A nanobody against a TerB family protein, mutation by mutation

A tryptophan on a target helix offered its broad ring to the binder, with a greasy patch and several acidic side chains nearby. The target was a TerB family tellurite resistance protein from Myxococcota, and the binder was a nanobody. All structures and binding effects described here were predicted by computation, and none was measured in a laboratory.

Target sequence: MSYHRAVTFDDLEEGERIALMGLVRLMVHVDGEFSREEVQALSGLARDLGAARFWASMSEVQTMEVGDLTAIVGEVARPEIREWMYGVLLGIAAVDGIADGESELLGWLMDAWSLGD

Starting nanobody: QVQLVESGGGLVQAGGSLRLSCAASGNDFLILSGGWYRQTPGSQRELVATIRAFFTNSAGNTNYVDSVKGRFTISGDNAKNTVYLQMSSLKPEDTAVYYCNLPLLTLEGGDPEDYWGQGTQVTVSS

Backbone model:
């Protein structure tokens, strides 16, 4: 069994929480529909982070303009959080094959955070 | 529908400078990258410069066609949803219609959509 503890919202800075939730929102809308596997992955993530705060945070970002994500993502500075968050998003996208829009978003994020250098 | 507003073209003497701007209307999208292309009559549109990951706290990742390296600089300002092309040491062979290109990701779903400006004429006289 993994020796890592699950990340919770208490482990995240405010900007990191908003970045995660905004990116999850964008990712699940990218192909116009999302699968039962993606719904299950979101439910698992919500459980790990803290379900009540997860759904409240999702409601909070519903009014955020997508263009605001660029600045918010740029403020996520901690390398371990960048790597963790990228892995979470990749895991959601990969459960039933990565759609082209999901691939473009992940590539954009990789460039923004200099991952894979 | 998102519209791109290009500006900054015109007539300039050889050796002069121009700054092109390309601003995307609204803010309900993620700009994945930016690019400038140019076209002369009778030719296909050709790449001039591209930029990726242009955050306010990052210089971005840029690429240029060889003929403009050292003379042109592409940059972005995400707060203004704007991509720029600073053109210096202009030559008559830079004369063309310049087009900006922005691939955008939205909540509408589907693949990113490529948006293009209407083009702006740059004329460099001897």
């Amino acid at each position: 069994m993994s020796y890592h503890r699950a990340v919770t919202f208490d482990d995240l800075e405010e900007g990191e929480r908003i970045a995660l939730m905004g990116l999850v929102r964008l990712m699940v809308h990218v192909d116009g529909e999302f699968s039962r596997e993606e719904v299950q992955a979101l439910s698992g993530l919500a459980r790990d982070l803290g379900a009540a705060r997860f759904w409240a945070s999702m409601s909070e970002v519903q009014t955020m303009e997508v263009g605001d994500l660029t600045a918010i993502v740029g403020e996520v500075a901690r390398p371990e959080i960048r790597e963790w968050m990228y892995g979470v998003l990749l895991g959601i996208a990969a459960v039933d094959g990565i759609a082209d829009g999901e691939s473009e978003l992940l590539g954009w994020l990789m460039d923004a955070w200099s991952l894979g250098d | 529908q998102v519209q791109l507003v290009e500006s900054g073209g015109g007539l300039v003497q050889a050796g002069g400078s121009l700054r092109l701007s390309c601003a995307a209307s609204g803010n309900d999208f993620l700009i994945l990258s930016g690019g400038w292309y140019r076209q002369t009559p009778g030719s296909q549109r050709e790449l001039v410069a591209t930029i990726r990951a242009f955050f306010t706290n990052s210089a971005g990742n840029t690429n240029y066609v060889d003929s403009v390296k050292g003379r042109f600089t592409i940059s972005g300002d995400n707060a203004k949803n704007t991509v720029y092309l600073q053109m210096s040491s202009l030559k008559p062979e830079d004369t063309a219609v310049y087009y900006c290109n922005l691939p955008l990701l939205t909540l509408e779903g589907g693949d990113p959509e490529d948006y293009w400006g209407q083009g702006t004429q740059v004329t460099v006289s001897s």

Residues were numbered sequentially along each chain, without an antibody numbering scheme. The tryptophan, target Trp108, met Leu30, Ile31 and Leu32 of the nanobody's first binding loop, CDR1, and Phe55 of its second, CDR2. The third loop, CDR3, covered the greasy patch of target Leu26, Val30 and Leu105. Each round mutated the running best, initially the starting nanobody.

Round 1 tried Phe55Asn/Gly110Tyr, which on this prediction would make binding weaker. Binder Phe55 had rested against target Thr70, Trp108 and Ala112, while Gly110 in CDR3 had shared a backbone hydrogen bond with target Val30. The variant could not be placed reliably. Lost aromatic packing or crowding by tyrosine could have been responsible.

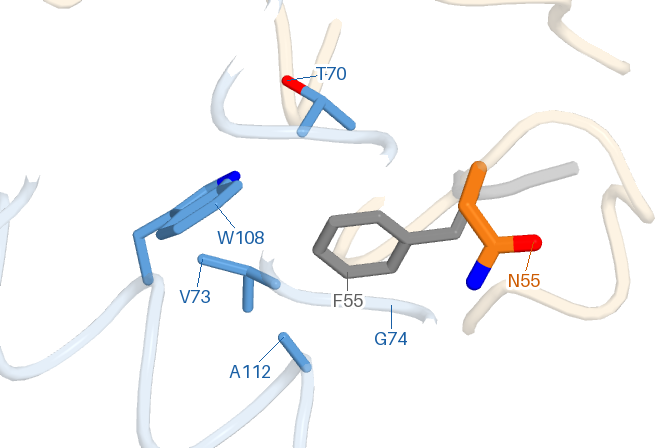
Phe55Asn overlaid on the earlier pose, with the old side chain gray, the new one orange, and target residues including Thr70, Trp108 and Ala112 blue. Here and below, any dashes link polar atoms that lie close in one sampled model; the discussion ignores those that don't recur across predictions.

In round 2, the Asn57Glu/Thr106Glu variant's predicted grip was looser than before. Asn57 in CDR2 had only grazed target Gly74, as Thr106 in CDR3 had target Leu26. No dependable pose emerged, and such faint contacts did not explain the loss.

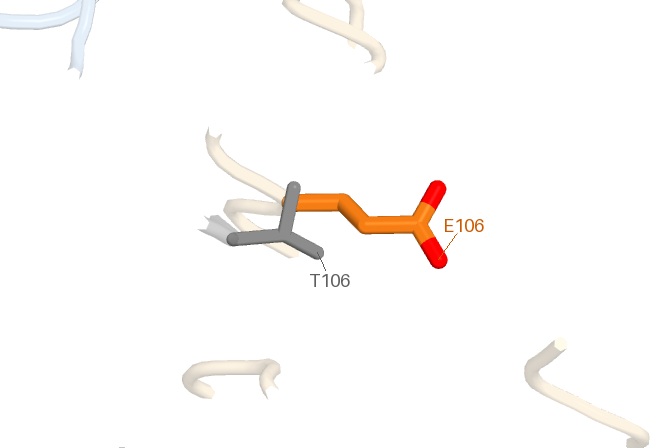
Thr106Glu on the earlier pose, with no target residue near enough to draw.

In round 3, the Leu30Arg/Phe55Met variant's computed affinity decreased sharply. Binder Leu30 had lain against target Leu26 and Trp108, and binder Phe55 had also met that tryptophan. The new arrangement was uncertain, but a charge in greasy surroundings and the loss of a ring were both plausible costs.

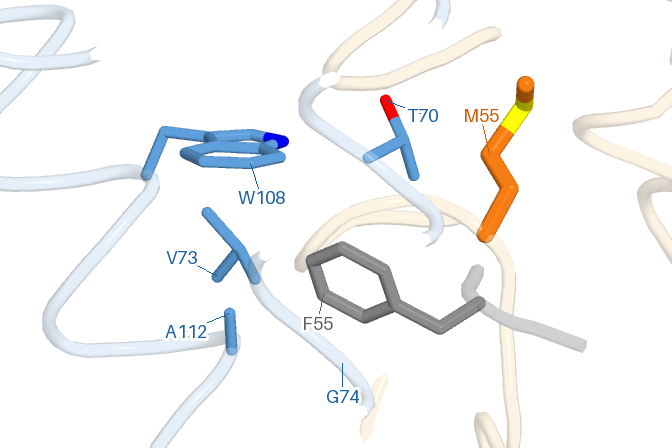
Phe55Met on the earlier pose, near target Thr70, Trp108 and Ala112.

Round 4 brought Ile31His/Leu105Ile, and the direction of predicted binding was steeply downward. Binder Ile31 had hydrogen-bonded to target Trp108 through its backbone, and binder Leu105 had sat on the greasy patch. No trustworthy pose remained. Histidine may have disturbed CDR1, or isoleucine, which branches nearer the backbone, may have fitted the patch poorly.

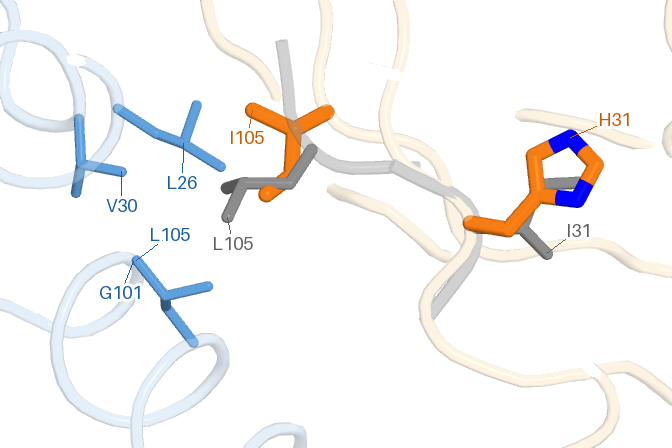
Ile31His/Leu105Ile on the earlier pose, with target Leu26, Val30 and Leu105.

Round 5 tried Pro103Arg/Pro112Ala, which on this prediction would make binding much stronger. In CDR3, Pro103 had made no lasting contact, whereas arginine reached target Glu104 and formed a salt bridge, a pairing of opposite charges. Binder Ala112 lay against that glutamate as proline had. Elsewhere, binder Phe55 gained contact with target Trp113, and binder Asn27 lost hydrogen bonds to target Glu65 and Gly67. The bridge was an attractive explanation, although removing either proline could also have relaxed the loop. Both mutations were carried forward.

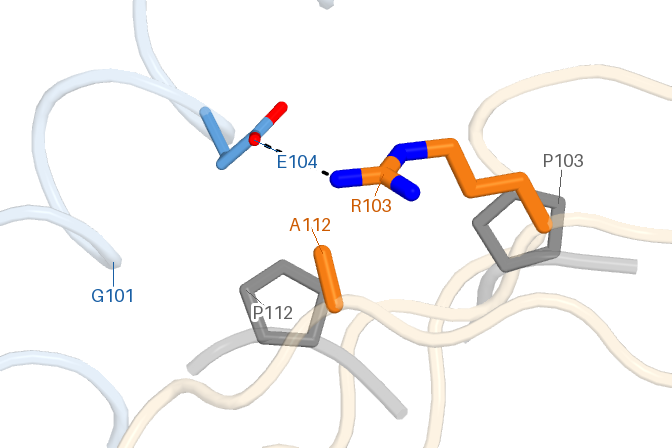
Pro103Arg/Pro112Ala beside target Gly101 and Glu104.

In round 6, the Leu32Pro variant's modelled grip was about as tight as before. Leucine had touched target Trp108, and proline touched Glu104 as well. The pose shifted, restoring binder Asn27's hydrogen bonds but costing CDR2 some packing, so gains and losses may have cancelled. The mutation was not kept.

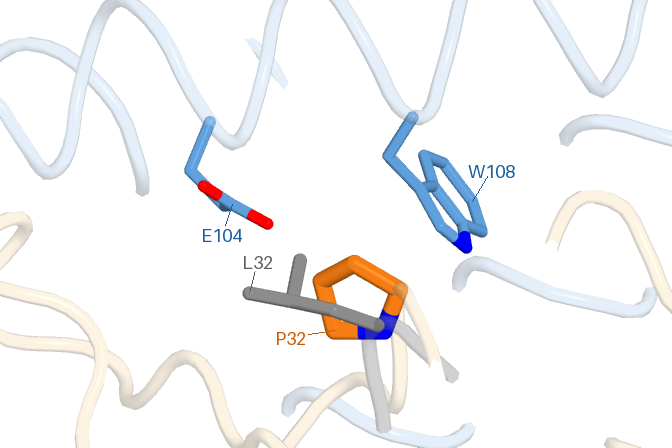
Leu32Pro beside target Glu104 and Trp108.

In round 7, the Arg52Ala/Glu108Asp variant's expected affinity decreased greatly. Arg52 in CDR2 had formed a salt bridge with target Asp111, while Glu108 in CDR3 had merely brushed target His29. The variant had no reliable placement. Losing the bridge seemed the likelier cause, though neither mutation was tested alone.

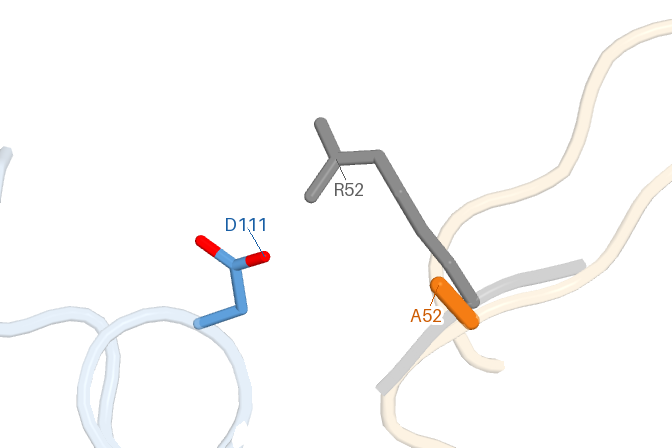
Arg52Ala beside target Asp111.

Round 8 brought Leu32His/Arg103His, and predicted binding moved far downward. Binder Leu32 had leaned on target Trp108, and binder Arg103 had paired with target Glu104. The new contacts could not be established. Histidine, shorter than arginine and mostly uncharged, would probably bridge poorly, and it was also a more polar neighbour for the tryptophan.

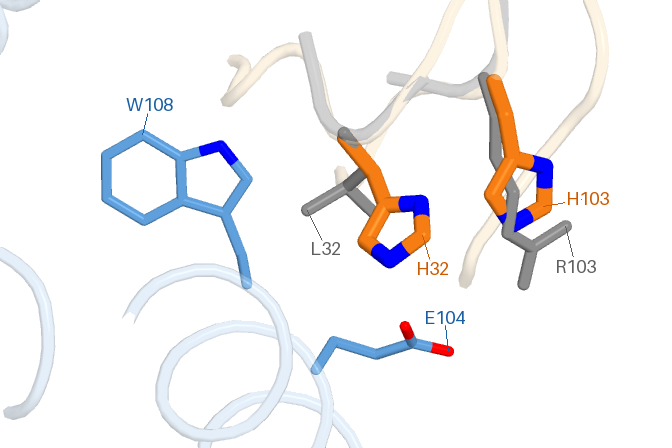
Leu32His/Arg103His on the earlier pose, with target Glu104 and Trp108.

Round 9 tried Phe29Trp/Ala112Lys, which by this calculation would make binding much weaker. Phe29 in CDR1 had skimmed target Val66, and binder Ala112 had sat against target Glu104. No convincing pose was found. Lysine's charge suited glutamate in principle, but either larger side chain may have lacked room.

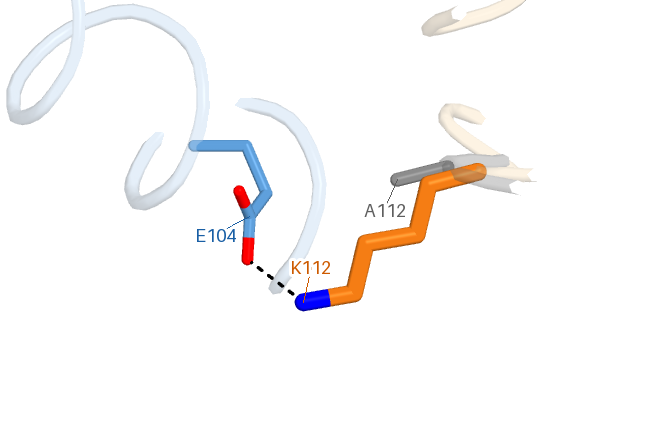
Ala112Lys beside target Glu104.

In round 10, the Arg103Pro/Gly109Arg variant's predicted grip was far looser than before. Restoring proline removed the salt bridge to target Glu104, and the pose moved. Gly109 in CDR3 had lightly touched target His29 and Val30, and arginine there found no steady partner. This suggested that positive charge had to be precisely placed to help.

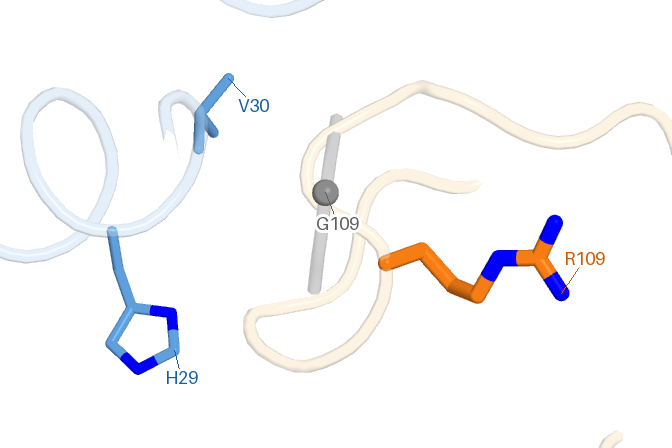
Gly109Arg near target His29 and Val30.

In round 11, the Ala53Trp/Leu107Glu variant's computed affinity decreased steeply. Ala53 in CDR2 had nestled against target Asp111 and Ala112. Leu107 in CDR3 had covered target Leu26 and Val66, with a backbone hydrogen bond to Val30. The pose became uncertain, perhaps through excess bulk at the first position or charge on a greasy surface at the second.

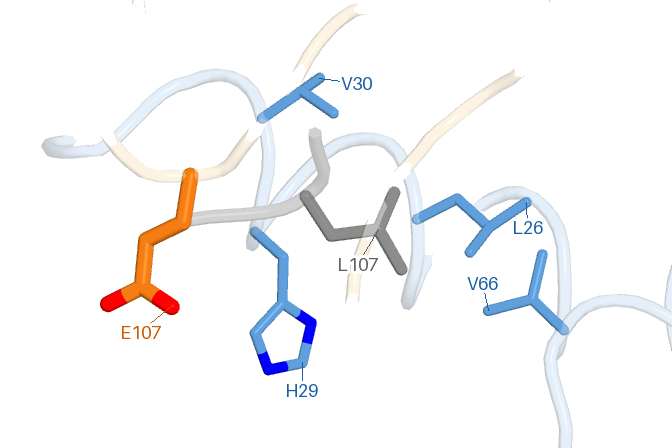
Leu107Glu on the earlier pose, with target Leu26, His29, Val30 and Val66.

Round 12 brought Leu107Met/Ala112Asn, and the direction of predicted binding was downward. Methionine still lay on target Leu26 and Val66, but the backbone hydrogen bond to Val30 was gone. Asparagine stayed against target Glu104 and added a hydrogen bond to it. That gain apparently did not offset the costs, which may have included methionine's greater flexibility.

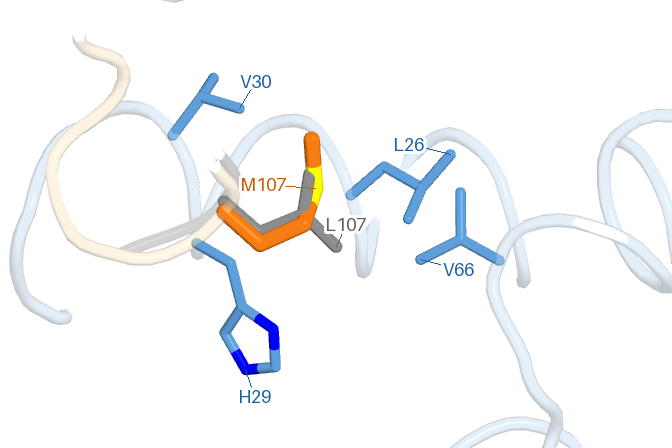
Leu107Met among target Leu26, His29, Val30 and Val66.

Round 13 tried Phe54Pro, which on this prediction would make binding stronger. Phe54 in CDR2 had scarcely reached target Trp108, whereas proline settled against target Trp108 and Ala112. As the pose shifted, binder Asn27 gained hydrogen bonds to target Gly67 and Asp68, while binder Ala53 and Phe55 gave up some packing. Proline stacks well on aromatic rings and stiffens loops, and either property could have helped. It joined the running best.

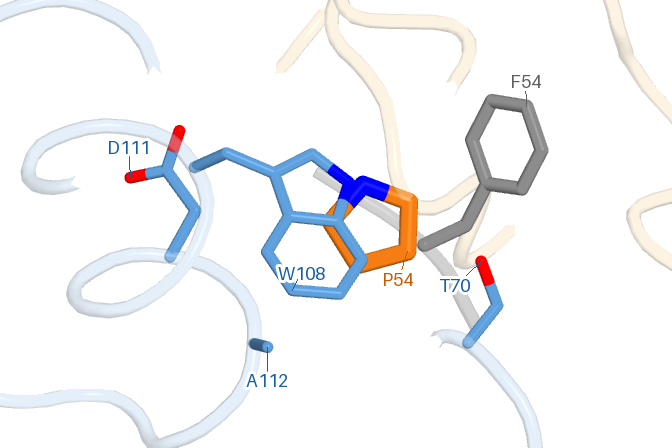
Phe54Pro with target Thr70, Trp108, Asp111 and Ala112.

In round 14, the Phe29Ile/Leu105Glu variant's modelled grip was much looser than before. Binder Phe29 had shared a backbone hydrogen bond with target Gly67, and binder Leu105 had occupied the greasy patch. The variant could not be positioned with confidence. Burying glutamate was the obvious suspect, though isoleucine may also have distorted CDR1.

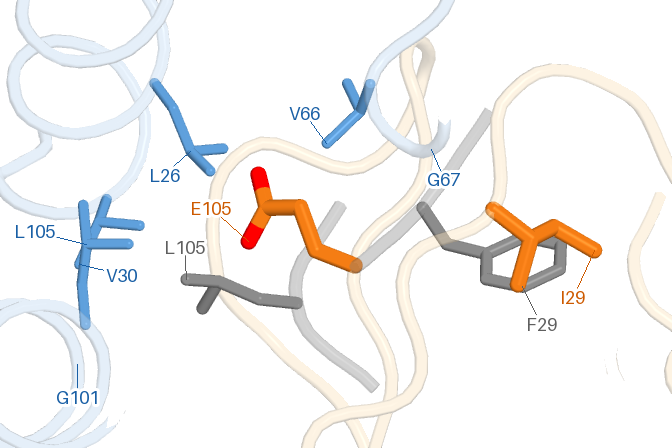
Phe29Ile/Leu105Glu on the earlier pose, with target Leu26, Val30, Gly67 and Leu105.

In round 15, the Gly110Phe variant's expected affinity decreased sharply. The glycine had made only glancing contact with target His29 and Val30, yet its replacement left no credible pose. The loop probably needed glycine's small size or backbone freedom, a reading consistent with the tyrosine variant in round 1.

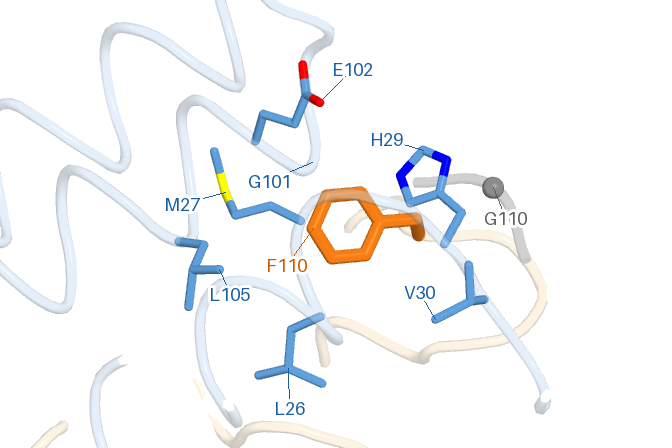
Gly110Phe among target residues including Leu26, His29 and Val30.

Round 16 brought Arg103Glu, and predicted binding went far downward. The arginine had paired with target Glu104, and no secure placement was found with glutamate. Attraction had presumably become repulsion. This lone mutation showed that position 103 mattered in itself, in keeping with the histidine and proline variants, which also gave up the arginine.

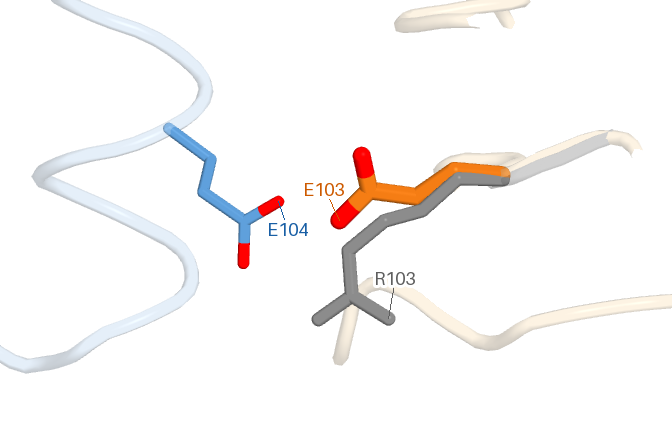
Arg103Glu on the earlier pose, beside target Glu104.

Round 17 tried Leu105Pro/Asp111Glu, which on this prediction would make binding much weaker. Binder Leu105 had covered the greasy patch, while Asp111 in CDR3 had only skirted target Val30, Asp100 and Gly101. The resulting pose was unresolved. Proline may have uncovered the patch or bent the loop, and the longer acid may have approached target Asp100 unfavorably.

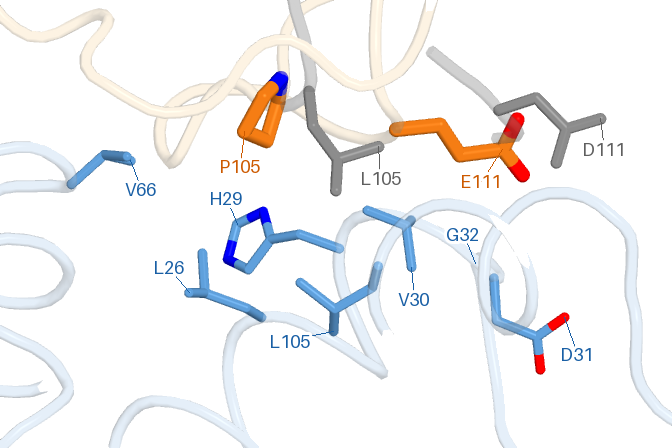
Leu105Pro/Asp111Glu with target residues including Leu26, Val30 and Leu105.

The best design overall carried Phe54Pro/Pro103Arg/Pro112Ala. Its interface was modelled with confidence, and its predicted binding was far stronger than the starting nanobody's.

Final sequence: QVQLVESGGGLVQAGGSLRLSCAASGNDFLILSGGWYRQTPGSQRELVATIRAPFTNSAGNTNYVDSVKGRFTISGDNAKNTVYLQMSSLKPEDTAVYYCNLRLLTLEGGDAEDYWGQGTQVTVSS

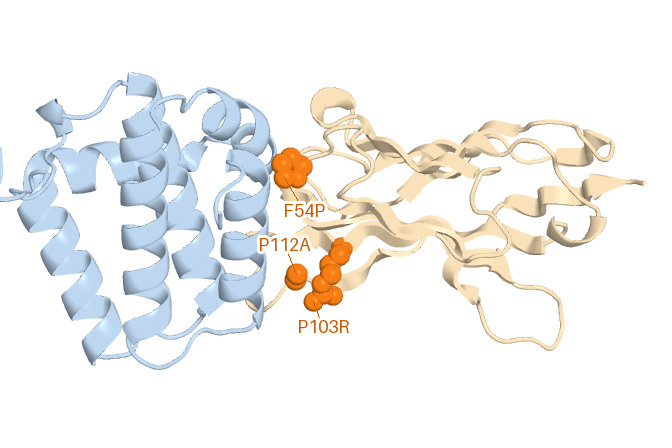
The final complex, with the target pale blue, the binder pale orange, and side chains that differ from the start as orange spheres.

The predictions favored nonpolar cover for the target's tryptophan and greasy patch. Binder Leu30, Leu32 and Pro54 surrounded target Trp108, with proline also tolerated at position 32, and binder Leu105 and Leu107 covered the surface around target Leu26. They also favored arginines at binder positions 52 and 103, facing target Asp111 and Glu104 respectively. Hydrogen bonds from binder Asn27, Asp28 and Phe29 held the target stretch from Glu65 to Asp68.

The changes to avoid, on these predictions, were an acid at binder position 103 and bulk in place of Gly110. Less certainly, because the evidence came from paired mutations, the predictions favored keeping charge away from binder positions 30, 105 and 107, retaining leucine there over even its close relatives, and leaving position 112 small.